# Designing a nanobody for a bacterial dehydratase

The target is a putative bacterial pterin-4-alpha-carbinolamine dehydratase.

Target sequence: MKLADEQCQPVPRDQTPLGSVQASELMNDIPGWSLREMALEREFAFSGFPEAMAFANRIADLAQAQDHHPDITISYDKVRLVLVTQRIHGLSRNDFILAAKINRLHSGAS

Starting nanobody, numbered sequentially along the chain: QVQLQESGGGLVQAGGSLRLSCAASGNTDGIHSMGWYRQAPGKEREFVAAIFRDGFTLYADSVKGRFTISRDNAKNTVYLQMNSLKPEDTAVYYCASLSLKYWGQGTQVTVSS

Folding the sequences together gives this model.
């Protein structure tokens, strides 16, 4: 199953965050994202503010549906996303699932 | 609670067309963003198409250019127009909310060669 087709699952507070090897292997499924201080980060550029806002709103729909929410920063024609699983202070598979869904959303936009 | 009901499946020759419908009822607050998924025997479920709150549509590469997702908000109904059908499109087709929390019962599509 493609990572983008998976569904985010509840993460118990006592779950161990993904280790660096596991996270690095999953990075191969989310091209364009960076792994920084055990968080995932990517910036997307658009033709203007309306396109950036439309993309952010679609991400909001995805995040709400998955009950897993990125930090979203809108800076005019750019959207910067940061994904981490706050309750375990690190990365979970959910972070990678949502990043893959966002990549699919972006590749369908122009 | 939301209930989703698919219809429009059937047997069709390769190259033919079908139009699937997904009617939503109940508390439809999450229904604006919907998708279609399919599952062939012995295979994992796969994404086919989605339509977002603002009308943006997204397609799997395998169906892009052949399938069209659309929505009639007045009828709380989402459609999948399937053209140029191939035997590999044979599957049970499910509509689902974007969360994948609500699923329909599925409708069988069979494409004969």
């Amino acid at each position: 199953m493609k990572l983008a087709d998976e569904q985010c699952q509840p993460v118990p507070r006592d779950q161990t965050p993904l280790g660096s090897v596991q996270a690095s292997e999953l990075m191969n499924d989310i091209p364009g994202w960076s792994l920084r201080e055990m968080a995932l980060e990517r910036e997307f550029a658009f033709s203007g503010f309306p396109e950036a806002m439309a993309f952010a709103n679609r991400i909001a729909d995805l995040a709400q549906a998955q009950d897993h929410h990125p930090d979203i920063t809108i800076s005019y024609d750019k959207v910067r996303l940061v994904l981490v699983t706050q309750r375990i202070h690190g990365l979970s598979r959910n972070d990678f699932i949502l990043a893959a869904k966002i990549n699919r959303l972006h590749s369908g936009a122009s | 609670q939301v209930q989703l009901q698919e219809s429009g499946g059937g047997l069709v020759q390769a190259g033919g067309s079908l139009r699937l419908s997904c009617a939503a009822s109940g508390n439809t607050d999450g229904i604006h963003s919907m998708g279609w998924y399919r599952q062939a025997p012995g295979k994992e479920r796969e994404f086919v198409a989605a339509i977002f709150r603002d009308g943006f549509t997204l397609y799997a590469d395998s169906v892009k250019g052949r399938f069209t997702i659309s929505r009639d908000n007045a009828k709380n109904t989402v459609y999948l127009q399937m053209n140029s059908l191939k035997p590999e499109d044979t599957a049970v087709y499910y509509c689902a909310s974007l969360s994948l929390k609500y699923w329909g019962q599925g409708t069988q599509v069979t494409v004969s060669s």

Every structure, gain and loss described here is a computational estimate, not a measurement.

## Round 1

The binder's Phe56 rests against target Arg58, Leu105 and Ala109. Would leucine in place of Phe56 tighten or loosen the grip?

Result: Loosen it greatly, the prediction says. No reliable bound structure emerges to explain why. Only improvements are kept, so the starting nanobody remains the working design.

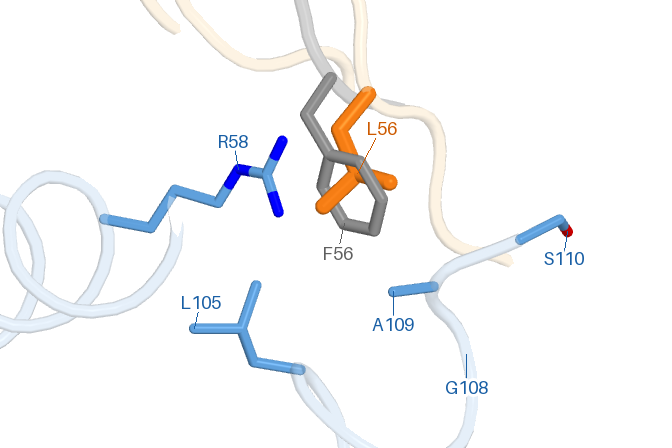
Leucine (orange) in place of Phe56 (gray), with target Arg58, Leu105 and Ala109 (blue). Dashes in these pictures mark polar contacts in a single prediction; some don't hold up in repeat predictions, and the text doesn't count them.

## Round 2

The binder's Leu58 touches target Arg104, Leu105 and Gly108, and its Leu100 touches target Gln7. Does isoleucine in place of Leu58, with phenylalanine in place of Leu100, strengthen the hold?

Result: Yes, predicted binding strengthens, and both changes join the working design. Each keeps its partners, while binder Tyr59 gains a backbone-to-backbone hydrogen bond with target Gly108. Either new shape might improve the fit.

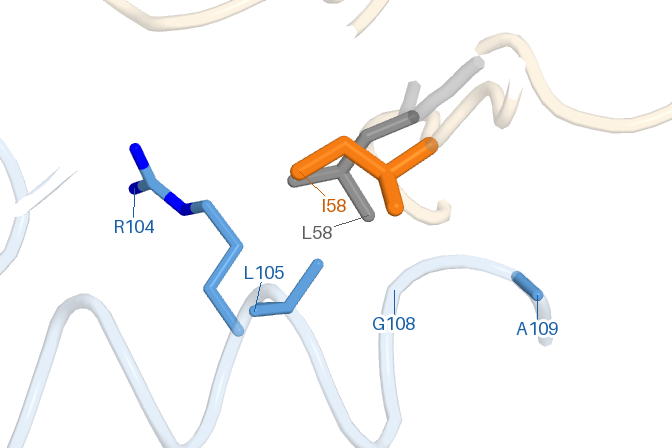
Isoleucine in place of Leu58, with target Arg104, Leu105 and Gly108.

## Round 3

Binder Phe56 meets target Arg58, Leu105 and Ala109, and the backbone of binder Leu98 hydrogen-bonds to target Gln66. Should we worry about tyrosine in place of Phe56 plus histidine in place of Leu98?

Result: Yes, binding is predicted to worsen sharply. Tyr56 hydrogen-bonds to the target's Leu105 backbone but loses Ala109, and His98 only grazes target Leu62. Either polar group could be costly to bury.

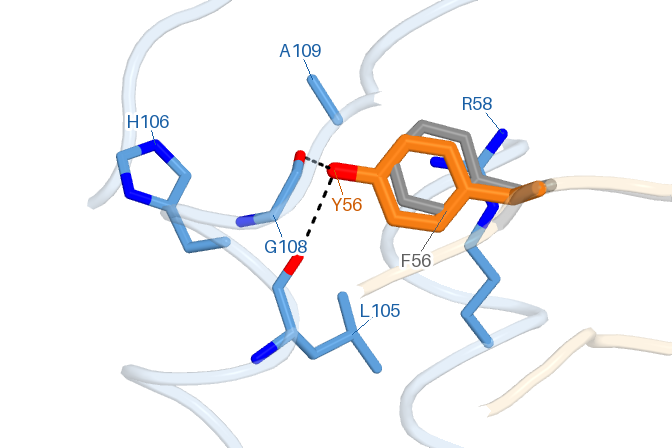
Tyrosine in place of Phe56, with target Arg58, Leu105 and Ala109.

## Round 4

Binder Arg53 forms a salt bridge with target Asp61. Would asparagine in place of Arg53 tighten or loosen the grip?

Result: Loosen it, by the computed estimate. Short, neutral asparagine hardly reaches Asp61, so the lost charge pairing is the likely cause.

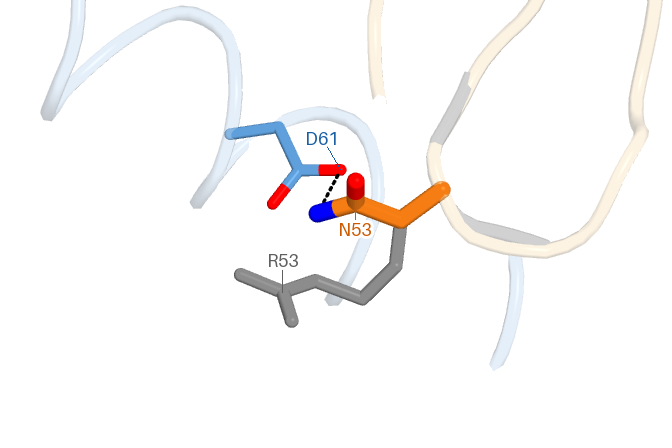
Asparagine in place of Arg53, with target Asp61.

## Round 5

Binder Ser33 hydrogen-bonds to target Asp61, while Phe56 lies against target Arg58, Leu105 and Ala109. Does leucine in place of Ser33, with tyrosine in place of Phe56, strengthen the hold?

Result: No, modelled binding gets much weaker. Leu33 trades the hydrogen bond for contact with target Leu62, and Tyr56 adds a bond to the target's Leu105 backbone. Binder Phe52 loses Leu62, and binder Tyr59 loses its backbone bond. Either change may disturb its neighbors.

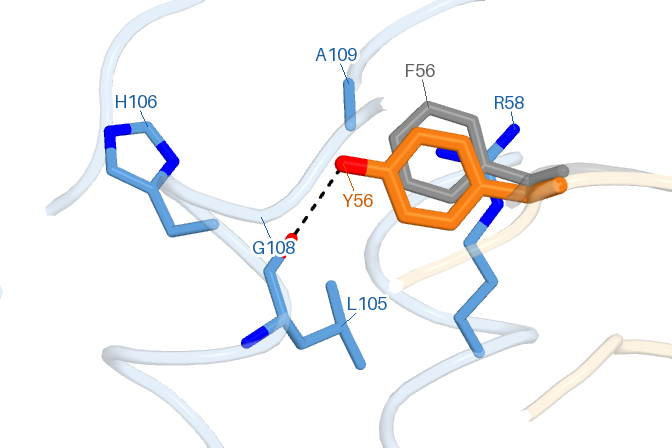
Tyrosine in place of Phe56, with target Arg58, Leu105 and Ala109.

## Round 6

Binder Phe56 and Ile58 share target Leu105 among their contacts. Is leucine in place of both Phe56 and Ile58 cause for concern?

Result: Yes, expected binding falls steeply, with no dependable pose. Leucine at 58 is tolerated in the starting design, so suspicion falls mainly on Leu56, which is damaging alone.

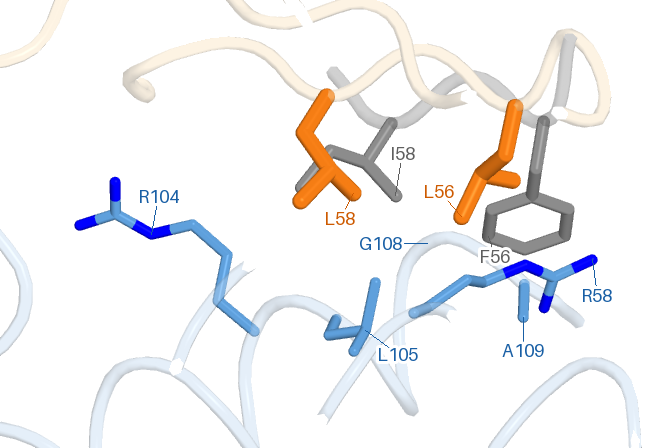
Leucine in place of both Phe56 and Ile58, with target Arg58, Arg104 and Leu105.

## Round 7

The backbones of binder Tyr59 and Leu98 hydrogen-bond to target Gly108 and Gln66, respectively. Would phenylalanine in place of Tyr59, with aspartate in place of Leu98, tighten or loosen the grip?

Result: Loosen it considerably, in the model. Phe59 keeps its bond and touches target Ser110. Asp98 meets target Ala65, and binder Arg53 loses its salt bridge. A negative charge near target Asp61 may be responsible, though neither change is tested alone.

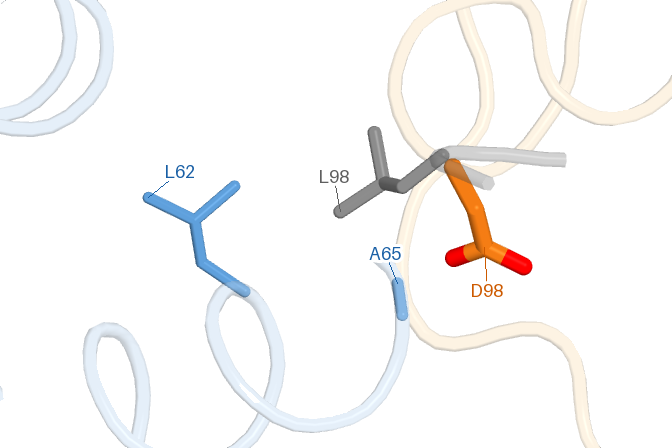
Aspartate in place of Leu98, with target Leu62 and Ala65.

## Round 8

Binder Arg53 pairs with target Asp61, and Leu98 bonds through its backbone to target Gln66. Does serine in place of Arg53, with valine in place of Leu98, strengthen the hold?

Result: No, predicted binding is far weaker. Ser53 only brushes Asp61, and Val98 scarcely reaches target Leu62 and Gln66. The missing salt bridge probably contributes, as in round 4.

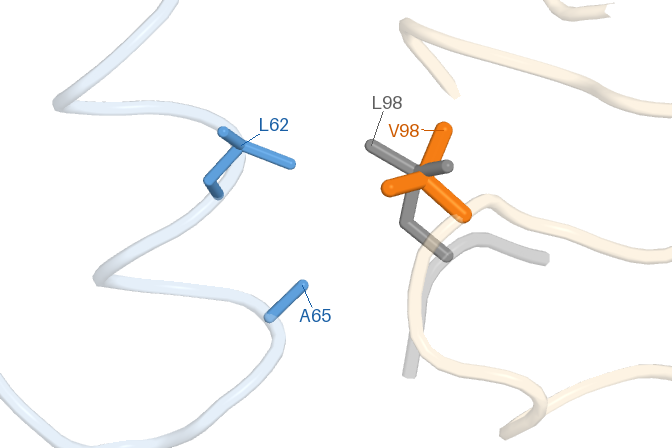
Valine in place of Leu98, with target Leu62 and Ala65.

## Round 9

Binder Ser33 bonds to target Asp61, and Phe100 leans on target Gln7. Should histidine in place of Ser33 plus valine in place of Phe100 worry us?

Result: Yes, computed binding drops sharply. Val100 still touches Gln7, but His33 loses the hydrogen bond, and binder Phe52 leaves target Leu62. Crowding at 33, a smaller surface at 100, or both could be to blame.

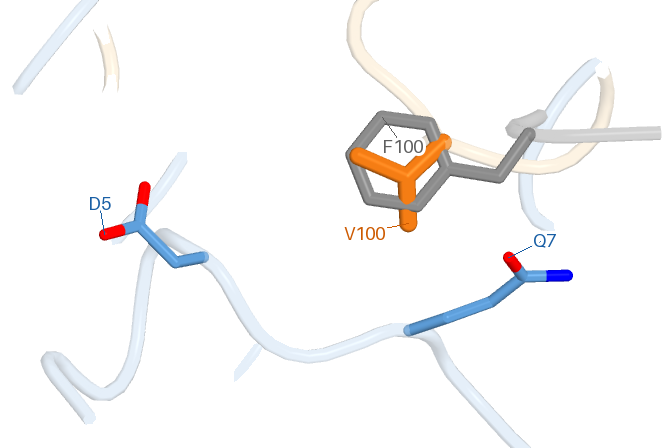
Valine in place of Phe100, with target Asp5 and Gln7.

## Round 10

Binder Ile58 nestles against target Arg104, Leu105 and Gly108. Would tyrosine in place of Ile58 tighten or loosen the grip?

Result: Loosen it severely, according to the prediction. There is no trustworthy pose to inspect, but the ring may be too large to fit against this helix.

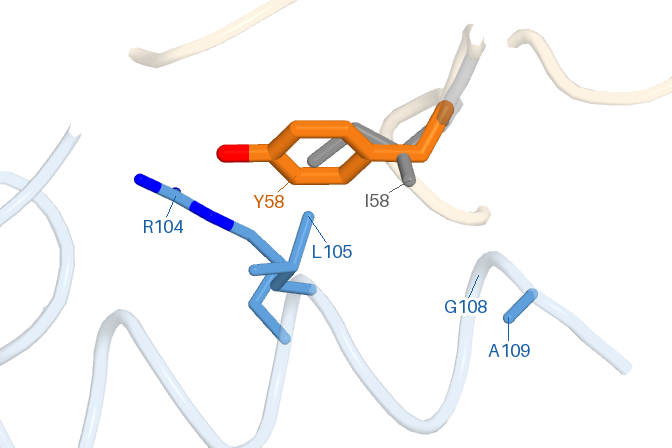
Tyrosine in place of Ile58, with target Arg104, Leu105 and Gly108.

## Round 11

Binder Ile58 covers that same patch, while Ser99 touches target Ala65. Does glutamate in place of Ile58, with leucine in place of Ser99, strengthen the hold?

Result: No, modelled binding is much weaker, and no convincing complex forms. Burying a charge against target Leu105 could be costly, as could extra bulk at 99.

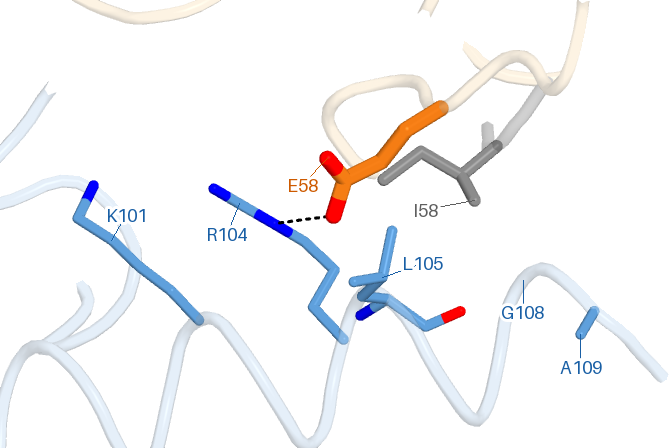
Glutamate in place of Ile58, with target Arg104, Leu105 and Gly108.

## Round 12

Binder Phe52 spans target Arg58, Leu62 and Leu105. Is valine in place of Phe52 something to worry about?

Result: Yes, binding is predicted to suffer badly, and the pose becomes uncertain. Valine is probably too small to bridge the two helical stretches that the ring reaches.

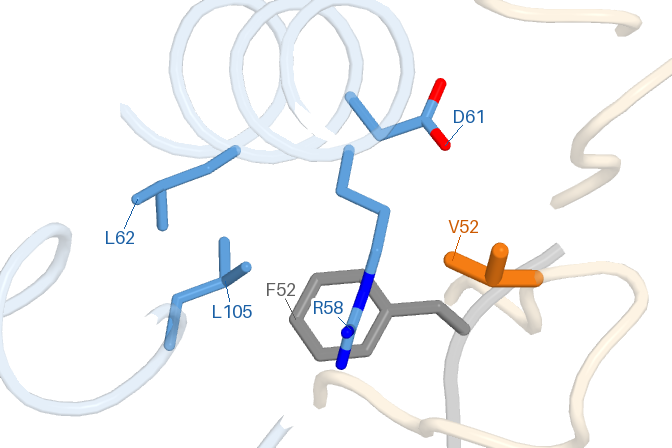
Valine in place of Phe52, with target Arg58, Leu62 and Leu105.

## Round 13

Binder Phe56 still contacts target Arg58, Leu105 and Ala109. Would glycine in place of Phe56 tighten or loosen the grip?

Result: Tighten it, the model says, so Gly56 enters the working design. It hardly touches target Arg58, but its neighbors gain: Phe52 meets target Asp61, the Arg53 backbone hydrogen-bonds to that residue, and Asp54 presses against target Arg58. Glycine's tiny size and flexibility may let this CDR2 loop settle in a way that leucine and the aromatic rings prevent.

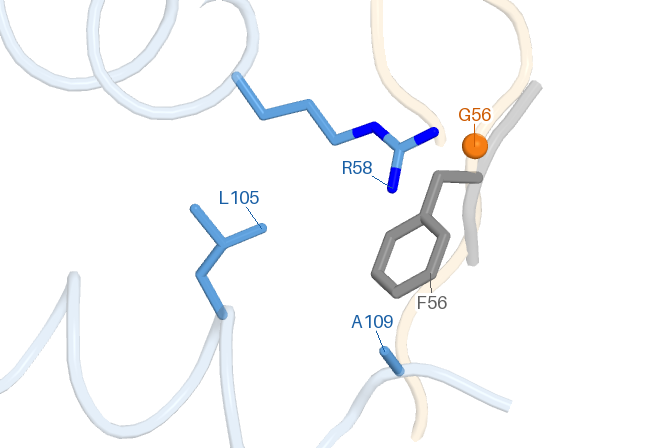
Glycine in place of Phe56, with target Arg58, Leu105 and Ala109.

## Round 14

Binder Thr57 skims target Gly108, Ala109 and Ser110, and Ser99 sits on target Ala65. Does serine in place of Thr57, with aspartate in place of Ser99, strengthen the hold?

Result: Yes, predicted binding improves, and the working design takes both. Their contacts stay the same, leaving the gain unexplained.

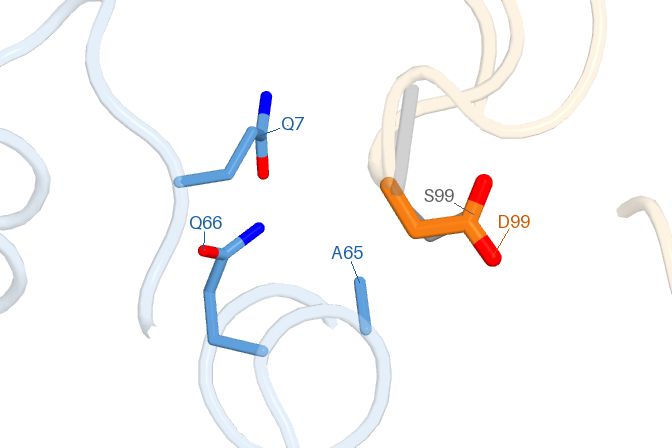
Aspartate in place of Ser99, with target Gln7, Ala65 and Gln66.

## Round 15

Binder Ser33 hydrogen-bonds to target Asp61. Should we worry about tyrosine in place of Ser33?

Result: Yes, expected binding is far worse. Tyr33 touches Asp61 without the bond. Binder Phe52 loses target Asp61 and Leu62, and binder Arg53 loses its backbone bond. Every larger residue tried at 33 coincides with Phe52 leaving Leu62, which suggests crowding.

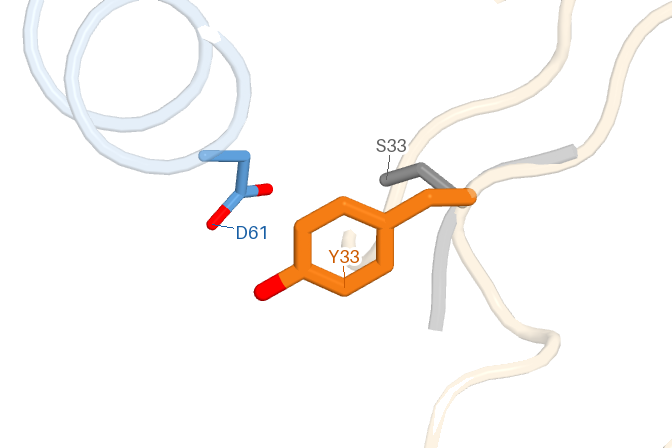
Tyrosine in place of Ser33, with target Asp61.

## Round 16

Binder Phe100 lies against target Gln7. Would serine in place of Phe100 tighten or loosen the grip?

Result: Loosen it greatly, in the prediction, although Ser100 keeps the contact and adds a hydrogen bond to Gln7. A broad nonpolar surface seems worth more here than a bond that water could also supply.

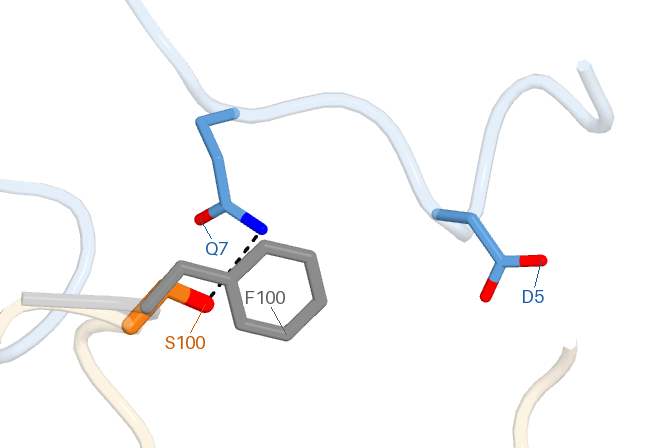
Serine in place of Phe100, with target Asp5 and Gln7.

## Round 17

Binder Asp54 presses against target Arg58 in a salt bridge, while Tyr59 bonds to target Gly108 and touches Ser110. Does glutamate in place of Asp54, with threonine in place of Tyr59, strengthen the hold?

Result: No, computed binding weakens sharply. Glu54 keeps only the salt bridge, and Thr59 just grazes Gly108. The binder shifts, pairing its Glu44 with target Lys2 but losing the Ser33 hydrogen bond and its Phe47 contact with target Arg104. Either change could drive the shift.

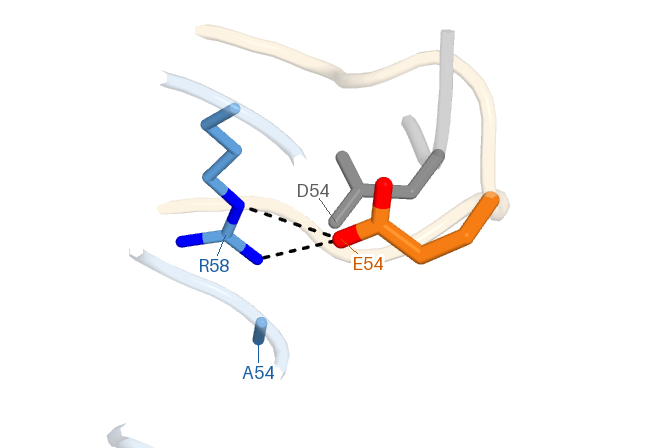
Glutamate in place of Asp54, with target Ala54 and Arg58.

## What this target wants

The best design comes from round 14. It carries Gly56, Ser57, Ile58, Asp99 and Phe100, has a confidently modelled interface, and is predicted to bind far better than the start.

Final sequence: QVQLQESGGGLVQAGGSLRLSCAASGNTDGIHSMGWYRQAPGKEREFVAAIFRDGGSIYADSVKGRFTISRDNAKNTVYLQMNSLKPEDTAVYYCASLDFKYWGQGTQVTVSS

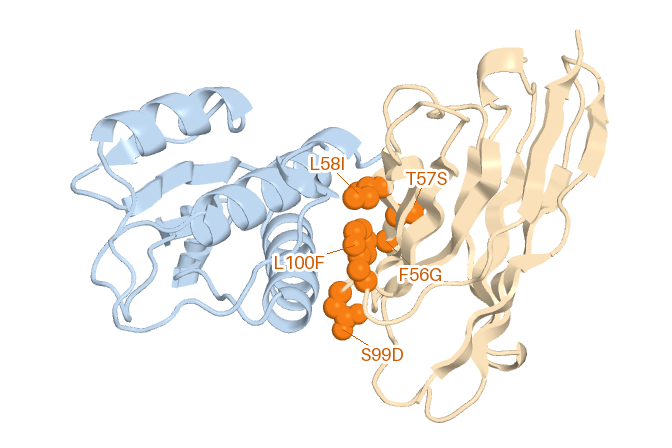
The final complex, with the target pale blue, the binder pale orange and changed side chains as orange spheres.

The predictions favor a nonpolar center, with the binder's aromatic Phe52 across target Leu62 and Leu105, and its compact Ile58 against target Arg104, Leu105 and Gly108. Beside it they favor matched polar partners: small Ser33 and positive Arg53 for target Asp61, and negative Asp54 for target Arg58.

They also prefer glycine at binder position 56 and a large nonpolar residue at 100, facing target Gln7. The binder's Asp54, Ser57, Tyr59, Leu98 and Asp99 look worth keeping, though that evidence comes only from paired changes.

In the binder, the predictions discourage bulk at 33, shrinking 52 or 100, removing the charge at 53, leucine at 56 and tyrosine at 58. More tentatively, they disfavor tyrosine at 56 and acidic residues at 58 or 98.